# A Lysine Between Valines: Recognition of Rof by a Nanobody

A lysine sits in the middle of a strand on this target, with a hydrophobic stretch just after it. A binder must cover the lysine's long side chain without crowding its positive charge, and cover the greasy residues beside it too. The target is Rof, a transcriptional antiterminator from *Leptolyngbya*, possibly shown here as one domain. The binder is a nanobody. Both chains are numbered sequentially from their first residue.

Target sequence: MQPYQPIRCDLYDELVLLAMRHQSCTIVYQDAAHQKIVLEAQIVDVYSQNKQEFLRLQSGTILRLDTLVQVNQLKFKDGSGDFGNF

Starting nanobody: QVQLVESGGGLVQAGDSLRLSCAASGRTSSALATGWFRQALGKEREFVAVILLNAPFEYYTDSVKGRFTISRDNAKNTVYLQMNSLKPEDTAVYYCARGPIFDLGPISSPDEYDYWGQGTQVTVSS

This is the structural model for those sequences.
């Protein structure tokens, strides 16, 4: 797992709003093997721990925010794995 | 149950364009994604492109990036693959596939897709 690289504050805030709305989201993230995974799930919590940021899904799955590629229309990374610019 | 029908294949020359269509029928409202895969003679089926049906996300294998464009028309329940600047190496049977209802593991893995079309042949001569 790479060292954590913080996402933009506005994207963090958008994830918090999605968690508050209790709506199922389309989530694309990159796993440790650099493969893209798609989930349909509700985000139930967004939190910081040990200078890293995480979300928890209703299933209990935990994703570190810098593994996110896209949530609904929100883009977190370019398709090549580069950090996104906003 | 979902049925997928590909169309638009054919014989073309290097540099030409083709547009493939993947029309879906049956219960189509719950699938996460439609992907295009291809299988050249004597080779394994390989990932080409994927589009999510409920979010604006598209992804391509490196060899087609910049030349192929995947798109969808939800009203017609159809996914398209626009193939520009075709090369002889693009010669293959092209298959469309639909992913599962909730979770799609690696999007490039054929094993993650539940429904498959019969395929359409694309042949690019030099």
């Amino acid at each position: 797992m790479q060292p954590y690289q913080p996402i933009r504050c506005d994207l963090y805030d958008e994830l918090v709003l999605l968690a508050m709305r209790h709506q199922s989201c389309t989530i694309v993230y990159q796993d440790a093997a650099h493969q893209k995974i798609v989930l349909e799930a509700q985000i139930v919590d967004v939190y910081s721990q040990n200078k890293q940021e995480f979300l928890r899904l209703q299933s209990g799955t935990i994703l570190r925010l810098d593994t996110l590629v896209q949530v609904n229309q929100l883009k977190f990374k370019d398709g090549s794995g580069d950090f996104g610019n906003f | 149950q979902v049925q997928l029908v590909e169309s638009g294949g054919g014989l073309v020359q290097a540099g030409d364009s083709l547009r493939l269509s993947c029309a879906a029928s049956g219960r189509t409202s719950s699938a996460l994604a439609t992907g295009w895969f291809r299988q050249a003679l004597g080779k394994e089926r390989e990932f080409v492109a994927v589009i999510l049906l409920n979010a604006p996300f598209e992804y391509y294998t490196d060899s087609v990036k910049g030349r192929f464009t995947i798109s969808r028309d939800n009203a017609k329940n159809t996914v398209y693959l626009q193939m520009n600047s075709l090369k002889p190496e693009d010669t293959a049977v092209y298959y469309c596939a639909r992913g599962p209802i909730f979770d799609l593991g690696p999007i490039s893995s054929p094993d993650e897709y539940d429904y498959w079309g019969q395929g359409t042949q694309v042949t690019v001569s030099s």

The structures and binding effects described here are computed, not measured.

## The K36 strand and its neighbors

The lysine is K36 of the target, in the strand Q35–E40. In the starting model, the binder's CDR3 ran along this strand: F102, L104 and I107 made backbone hydrogen bonds with target E40, V38 and K36. From CDR2, Y59 packed against K36, while F57 lay on V28 and Q70. A55 touched T26, and P56 lay by Q73. CDR1 supplied L32, against E40.

## CDR2 at T26 and N72, with CDR3 alongside

The first variant carried A55V in CDR2 and G105L in CDR3. Its predicted binding was stronger, and it became the new baseline. A55 had rested on target T26; V55 reached both T26 and N72. L105 made only slight contact with I37, much as G105 had, and the backbone bond from L104 to V38 was lost. Valine's larger hydrophobic surface may have helped, but the two replacements were not separated.

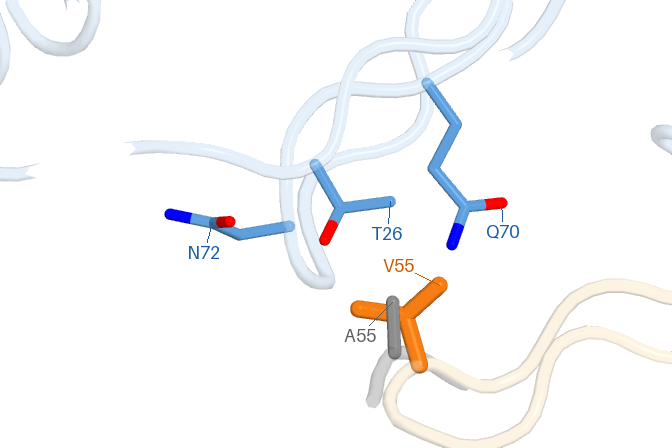
Binder replacement A55V beside target T26, Q70 and N72, with the old side chain in gray, the new one in orange and the target in blue. Each close-up shows one of several predicted models, with close polar atoms joined by dashes; a bond that most other predictions lack is treated as absent in the text.

The next variant combined V55R, P100G and P106L. It was a far poorer predicted binder, so the baseline stayed. V55 had packed on T26 and N72, and P106 on Q35; P100 had no lasting contact. The model gave no reliable placement for the variant, so its new contacts cannot be read. Arginine's bulk and charge may have suited valine's place poorly.

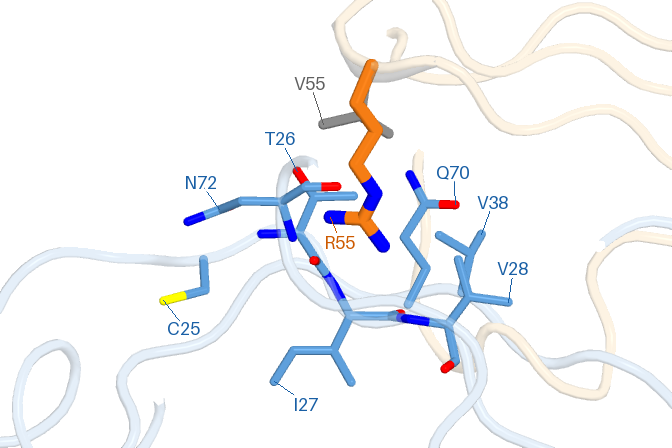
Binder replacement V55R, laid onto the earlier pose, near target T26, V28, Q70 and N72.

I101R and P106N, both in CDR3, came next. Together they were predicted to be strongly deleterious, and neither was kept. I101 had made no lasting contact with the target, and P106 had packed on Q35. Again no trustworthy pose emerged. The baseline's contacts do not explain so large a loss.

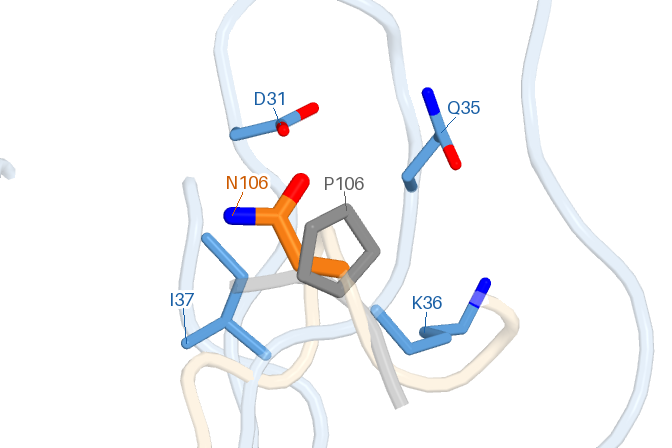
Binder replacement P106N, laid onto the earlier pose, near target D31, Q35, K36 and I37.

Another variant joined L52M and F57N in CDR2 to I107R in CDR3. Predicted binding was greatly reduced, and the baseline was unchanged. L52 had packed on V38, F57 on V28 and Q70, and I107 on K36 and V38 while its backbone bonded to K36. The variant's own pose was too uncertain to interpret. A likely problem is arginine at 107, which would bring a second positive charge close to K36.

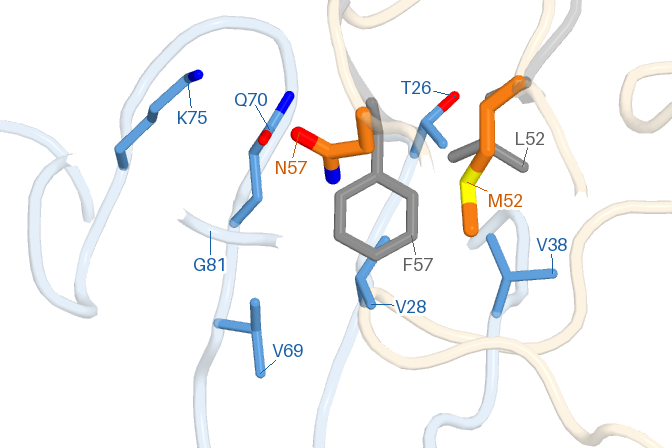
Binder replacements F57N and L52M, laid onto the earlier pose, near target V28, V38, V69 and Q70.

## CDR3 against K36 and V38

P100R, D103I and I107A were then tried together. Predicted binding was weaker, and the baseline held. A107 lost both the packing on K36 and V38 and the backbone bond to K36. The whole pose shifted: L105 took over a backbone bond and packing at K36, and I103 gained a backbone bond with V38, but F57 left Q70 and P106 left Q35. Alanine is probably too small to cover what isoleucine had covered.

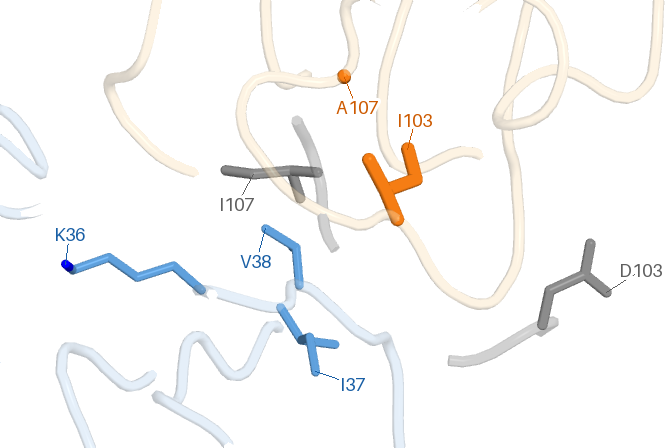
Binder replacements I107A and D103I near target K36, I37 and V38.

The following variant held I107Y and E112L. It was a much poorer predicted binder, and the baseline stayed. I107 had packed on K36 and V38, whereas E112 had only grazed V38. With no dependable model of the variant, the reason stays open; tyrosine's greater bulk at 107 is one possibility.

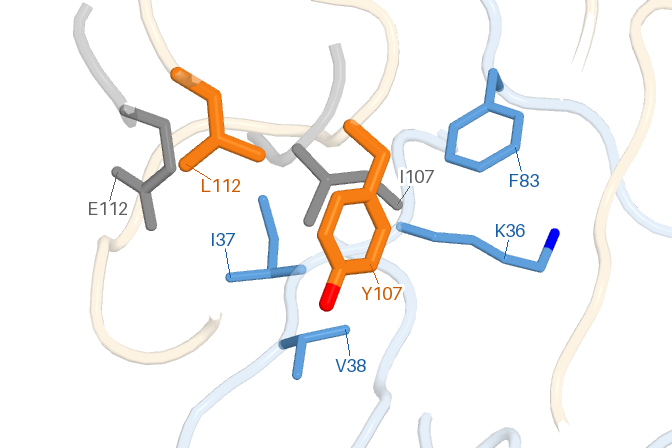
Binder replacements I107Y and E112L near target K36, I37, V38 and F83.

L32I, F57I and L105F spanned all three CDRs. This variant was predicted to impair binding severely and was not carried forward. L32 had packed on L39 and E40, F57 on V28 and Q70, and L105 had made slight contact with I37. The modelled arrangement could not be trusted. Isoleucine lacks the broad, flat ring that phenylalanine had laid on V28, which may have mattered.

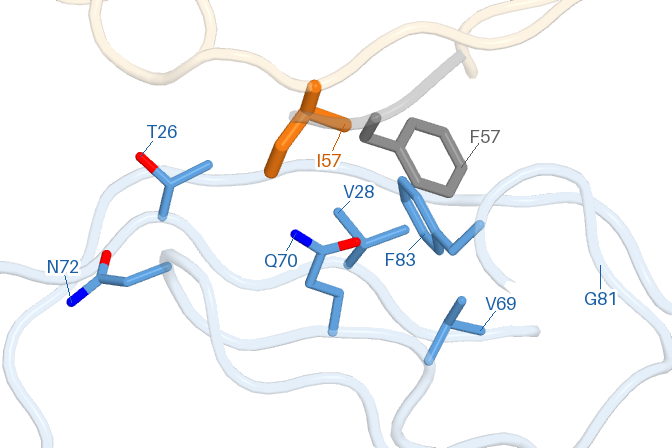
Binder replacement F57I near target T26, V28, V69 and Q70.

## The Q70–K75 side, and K36 again

A variant with P56D in CDR2 and I101R and I107L in CDR3 came next. Predicted binding was improved, and all three replacements entered the baseline. The backbone at 56, which had bonded to Q70 alone, now bonded to Q70, Q73 and K75. L107 kept every contact of I107, and R101 still made no steady contact. Aspartate's negative charge may suit the neighborhood of K75, though the gain belongs to the set. I101R had now appeared in both a weaker and a stronger predicted binder.

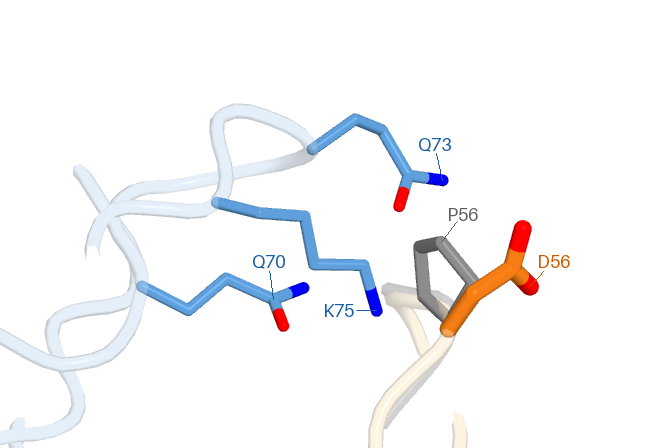
Binder replacement P56D near target Q70, Q73 and K75.

L107A was paired with S109D. The pair was predicted to be deleterious, and the baseline was kept. A107 retained the backbone bond to K36 but lost the packing on K36 and V38; position 109 touched nothing steadily before or after. The smaller side chain is the likelier cause, since the backbone bond survived.

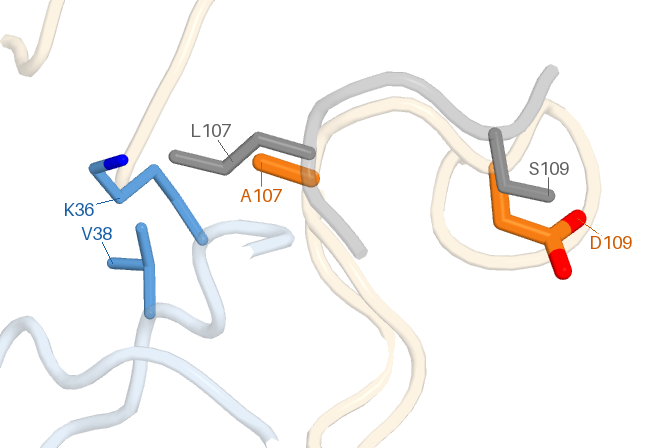
Binder replacements L107A and S109D near target K36 and V38.

D103R and P106N, both in CDR3, followed. Predicted binding was essentially unchanged, so the baseline was not replaced. R103 made only a light touch on V38. N106 kept P106's packing on Q35 and added I37, while P100 lost its contact with V38. These small gains and losses may simply have offset one another.

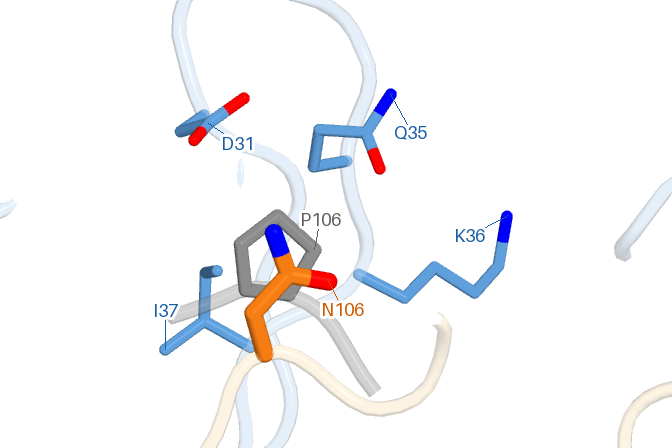
Binder replacement P106N near target D31, Q35, K36 and I37.

The next variant carried L32F, N54F and Y59D. It was a far poorer predicted binder, and the baseline stood. D59 formed a salt bridge with K36 and still packed on it, yet F32 kept only a faint contact with E40 where L32 had packed on V38 and E40. F54 lost N54's hydrogen bond to T26, and S108 lost its own to Q35. Phenylalanine may be too bulky for leucine's place at 32; in any case, the salt bridge did not rescue the set.

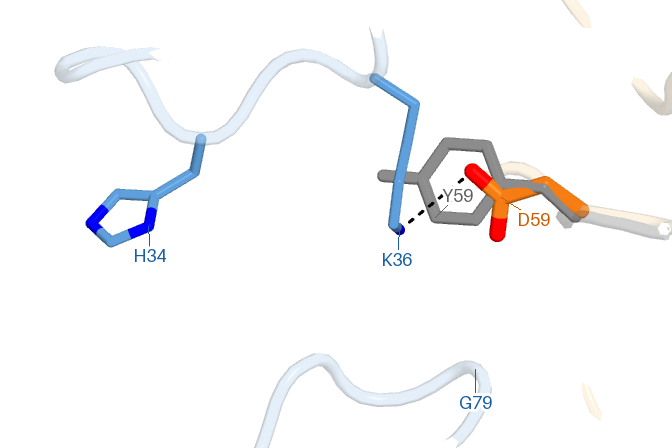
Binder replacement Y59D near target H34, K36 and G79.

## The CDR2 turn over T26, Q70 and Q73

N54T, V55T and D56R changed three adjacent residues. Predicted binding was much weaker, and none was retained. T55 still packed on T26 and N72 and gained a backbone bond to Q70. R56, however, lost all of D56's backbone bonds to Q70, Q73 and K75, and T54 lost the hydrogen bond to T26. Arginine's positive charge may have been unwelcome near K75.

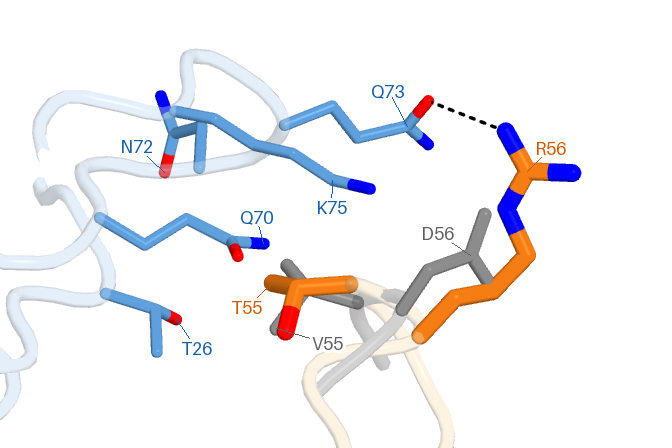
Binder replacements V55T and D56R near target T26, Q70, N72, Q73 and K75.

V55N was then combined with F102I. The variant was predicted to be highly deleterious, and the baseline remained. V55 had packed on T26, N72 and Q73, and F102 on L39 and E40. The prediction offered no firm pose for the replacements. Asparagine is more polar than valine and may be costlier to bury here, but F102I could equally have contributed.

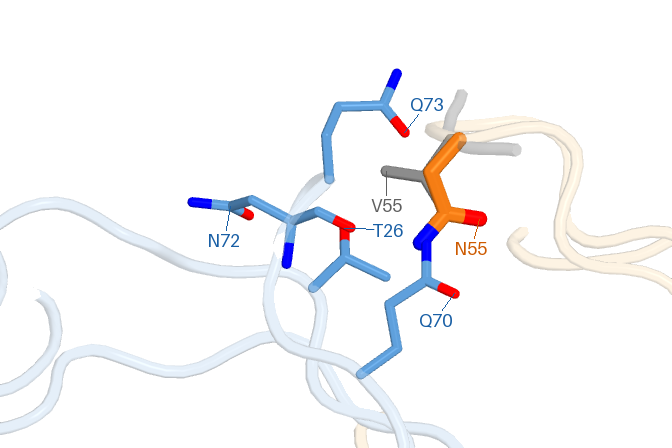
Binder replacement V55N, laid onto the earlier pose, near target T26, Q70, N72 and Q73.

L32V, Y59R and L107R touched each CDR once. Predicted binding was drastically reduced, and the baseline did not change. L32 had packed on V38 and E40, while Y59 and L107 had both packed on K36. The variant had no clear modelled placement. Two arginines set near K36 would probably repel its like charge.

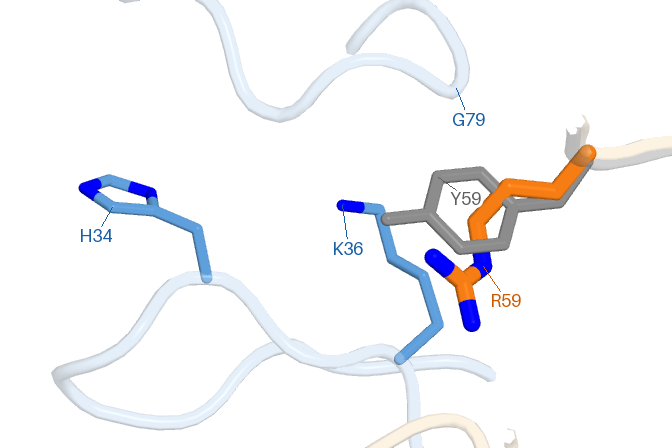
Binder replacement Y59R, laid onto the earlier pose, near target H34, K36 and G79.

N54F, F57V and S108A formed another variant. It was a very much poorer predicted binder, and the baseline was kept. The pose shifted: F54 moved onto E40, V57 held Q70 but lost V28, and A108 swapped a hydrogen bond to Q35 for packing on F86. D56 also lost its backbone bonds to Q70 and Q73. Valine is smaller than phenylalanine and may have left V28 poorly covered at this point.

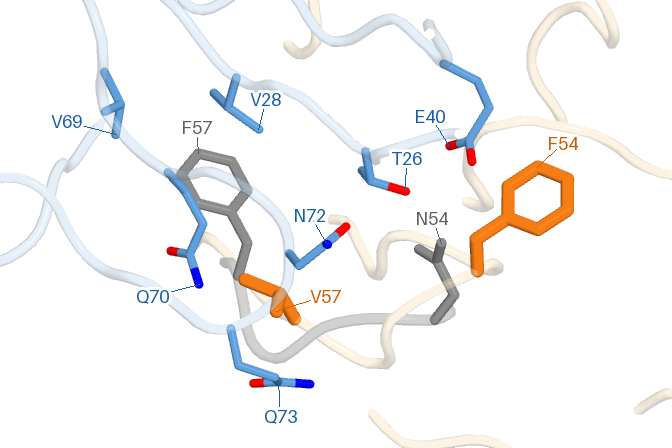
Binder replacements F57V and N54F near target T26, V28, E40 and Q70.

## The hydrophobic stretch I37–L39

L52V, D56Y and L105E were tested together. Predicted binding was far weaker, and the baseline was unaltered. V52 actually packed on V38 more firmly than L52 had, and E105 grazed I37 just as L105 had. Y56, though, lost the backbone bonds to Q70, Q73 and K75 and merely brushed Q73. That loss is the clearest candidate cause, although a charged glutamate by I37 was also present.

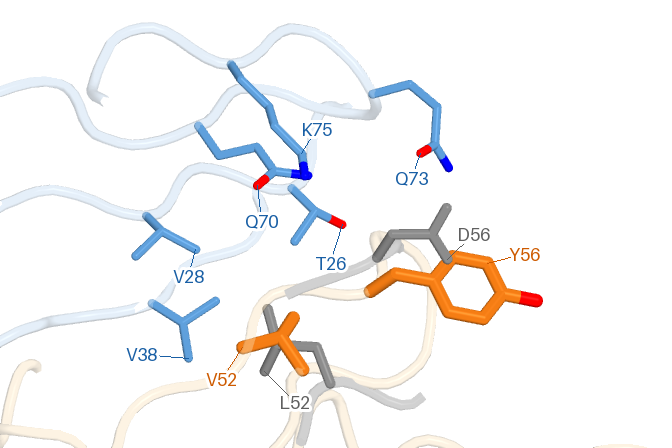
Binder replacements D56Y and L52V near target V28, V38, Q70, Q73 and K75.

L52S and F57I made up the next variant. It was predicted to impair binding badly and was set aside. L52 had lightly touched T26, V28 and V38, and F57 had packed on V28 and Q70. No credible pose was obtained. The pair offers less hydrophobic surface to the target's valines, which may be the reason.

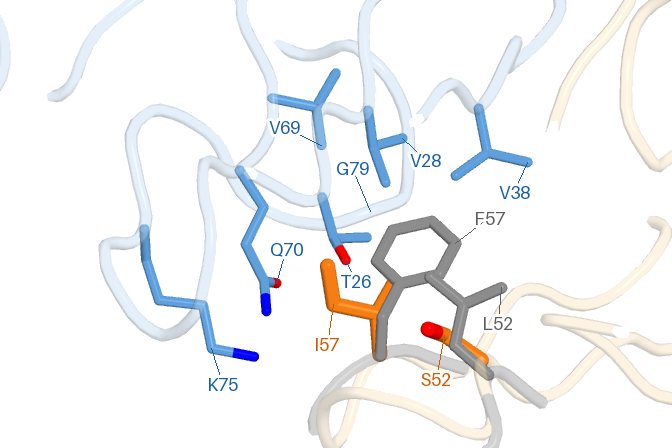
Binder replacements F57I and L52S, laid onto the earlier pose, near target V28, V38, V69 and Q70.

Another variant held E58T in CDR2 with L104T and P106N in CDR3. It was a better predicted binder and became the baseline. T58 lightly touched G79 and S80, T104 packed on L39, and N106 moved from Q35 to I37. L105 gained both a backbone bond and packing at V38. The hydrogen bond from N54 to T26 and P100's contact with V38 were lost. The new backbone bond may have outweighed them, but no single replacement can claim the gain.

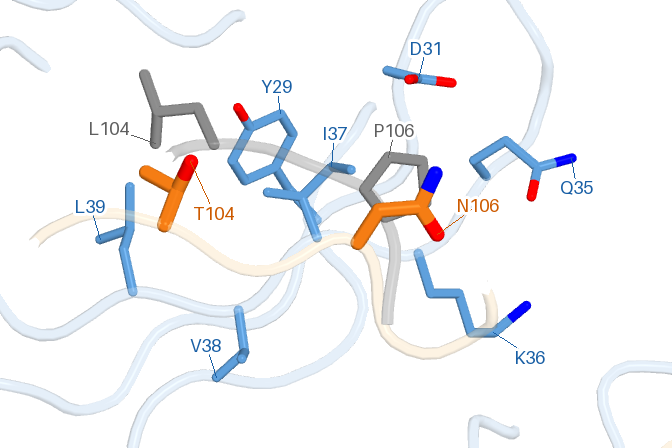
Binder replacements P106N and L104T near target Y29, Q35, I37 and L39.

## The final complex

That baseline is the best design overall, and its predicted binding is far stronger than the starting nanobody's. Its modelled interface is confident.

Final nanobody: QVQLVESGGGLVQAGDSLRLSCAASGRTSSALATGWFRQALGKEREFVAVILLNVDFTYYTDSVKGRFTISRDNAKNTVYLQMNSLKPEDTAVYYCARGPRFDTLNLSSPDEYDYWGQGTQVTVSS

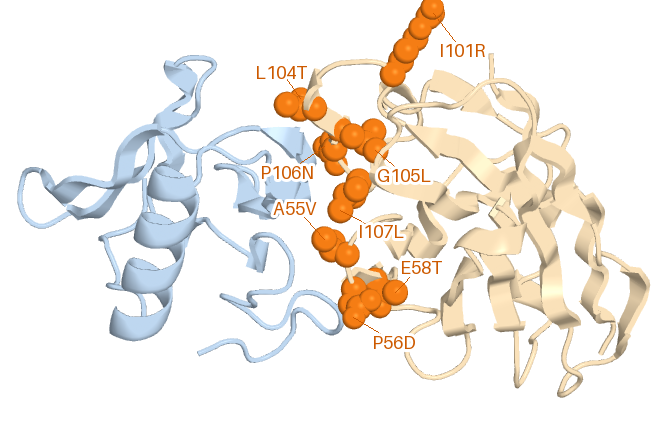
The whole final complex, with the target in pale blue, the binder in pale orange and the side chains that differ from the start as orange spheres.

## What this target wants from a binder

The predictions favor a CDR3 that pairs its backbone with the K36 strand, here through L105 at V38 and L107 at K36. Position 107 wants a mid-sized aliphatic side chain: leucine and isoleucine served, while variants with alanine were weaker and those with arginine or tyrosine much weaker. Near K36, extra positive charge is best avoided. Y59 covers this lysine well, and the one acidic substitute, despite its salt bridge, came in a losing set.

In CDR2, phenylalanine at 57 is favored over V28 and Q70; every variant with asparagine, isoleucine or valine there fell far behind. Valine suits 55, where arginine, threonine and asparagine all appeared in much weaker sets. Aspartate suits 56, with its backbone bonded to Q70 and Q73; arginine and tyrosine both lost those bonds. Leucine remains the safest choice at 32 and 52.

Some positions are more forgiving. Asparagine at 106 appeared in losing, neutral and winning company, so its effect depends on its partners or is small. The hydrogen bond from N54 to T26 was absent from the best design, so it seems dispensable. Since replacements always came in groups, each of these preferences is a computed tendency, not a proven rule for a single residue.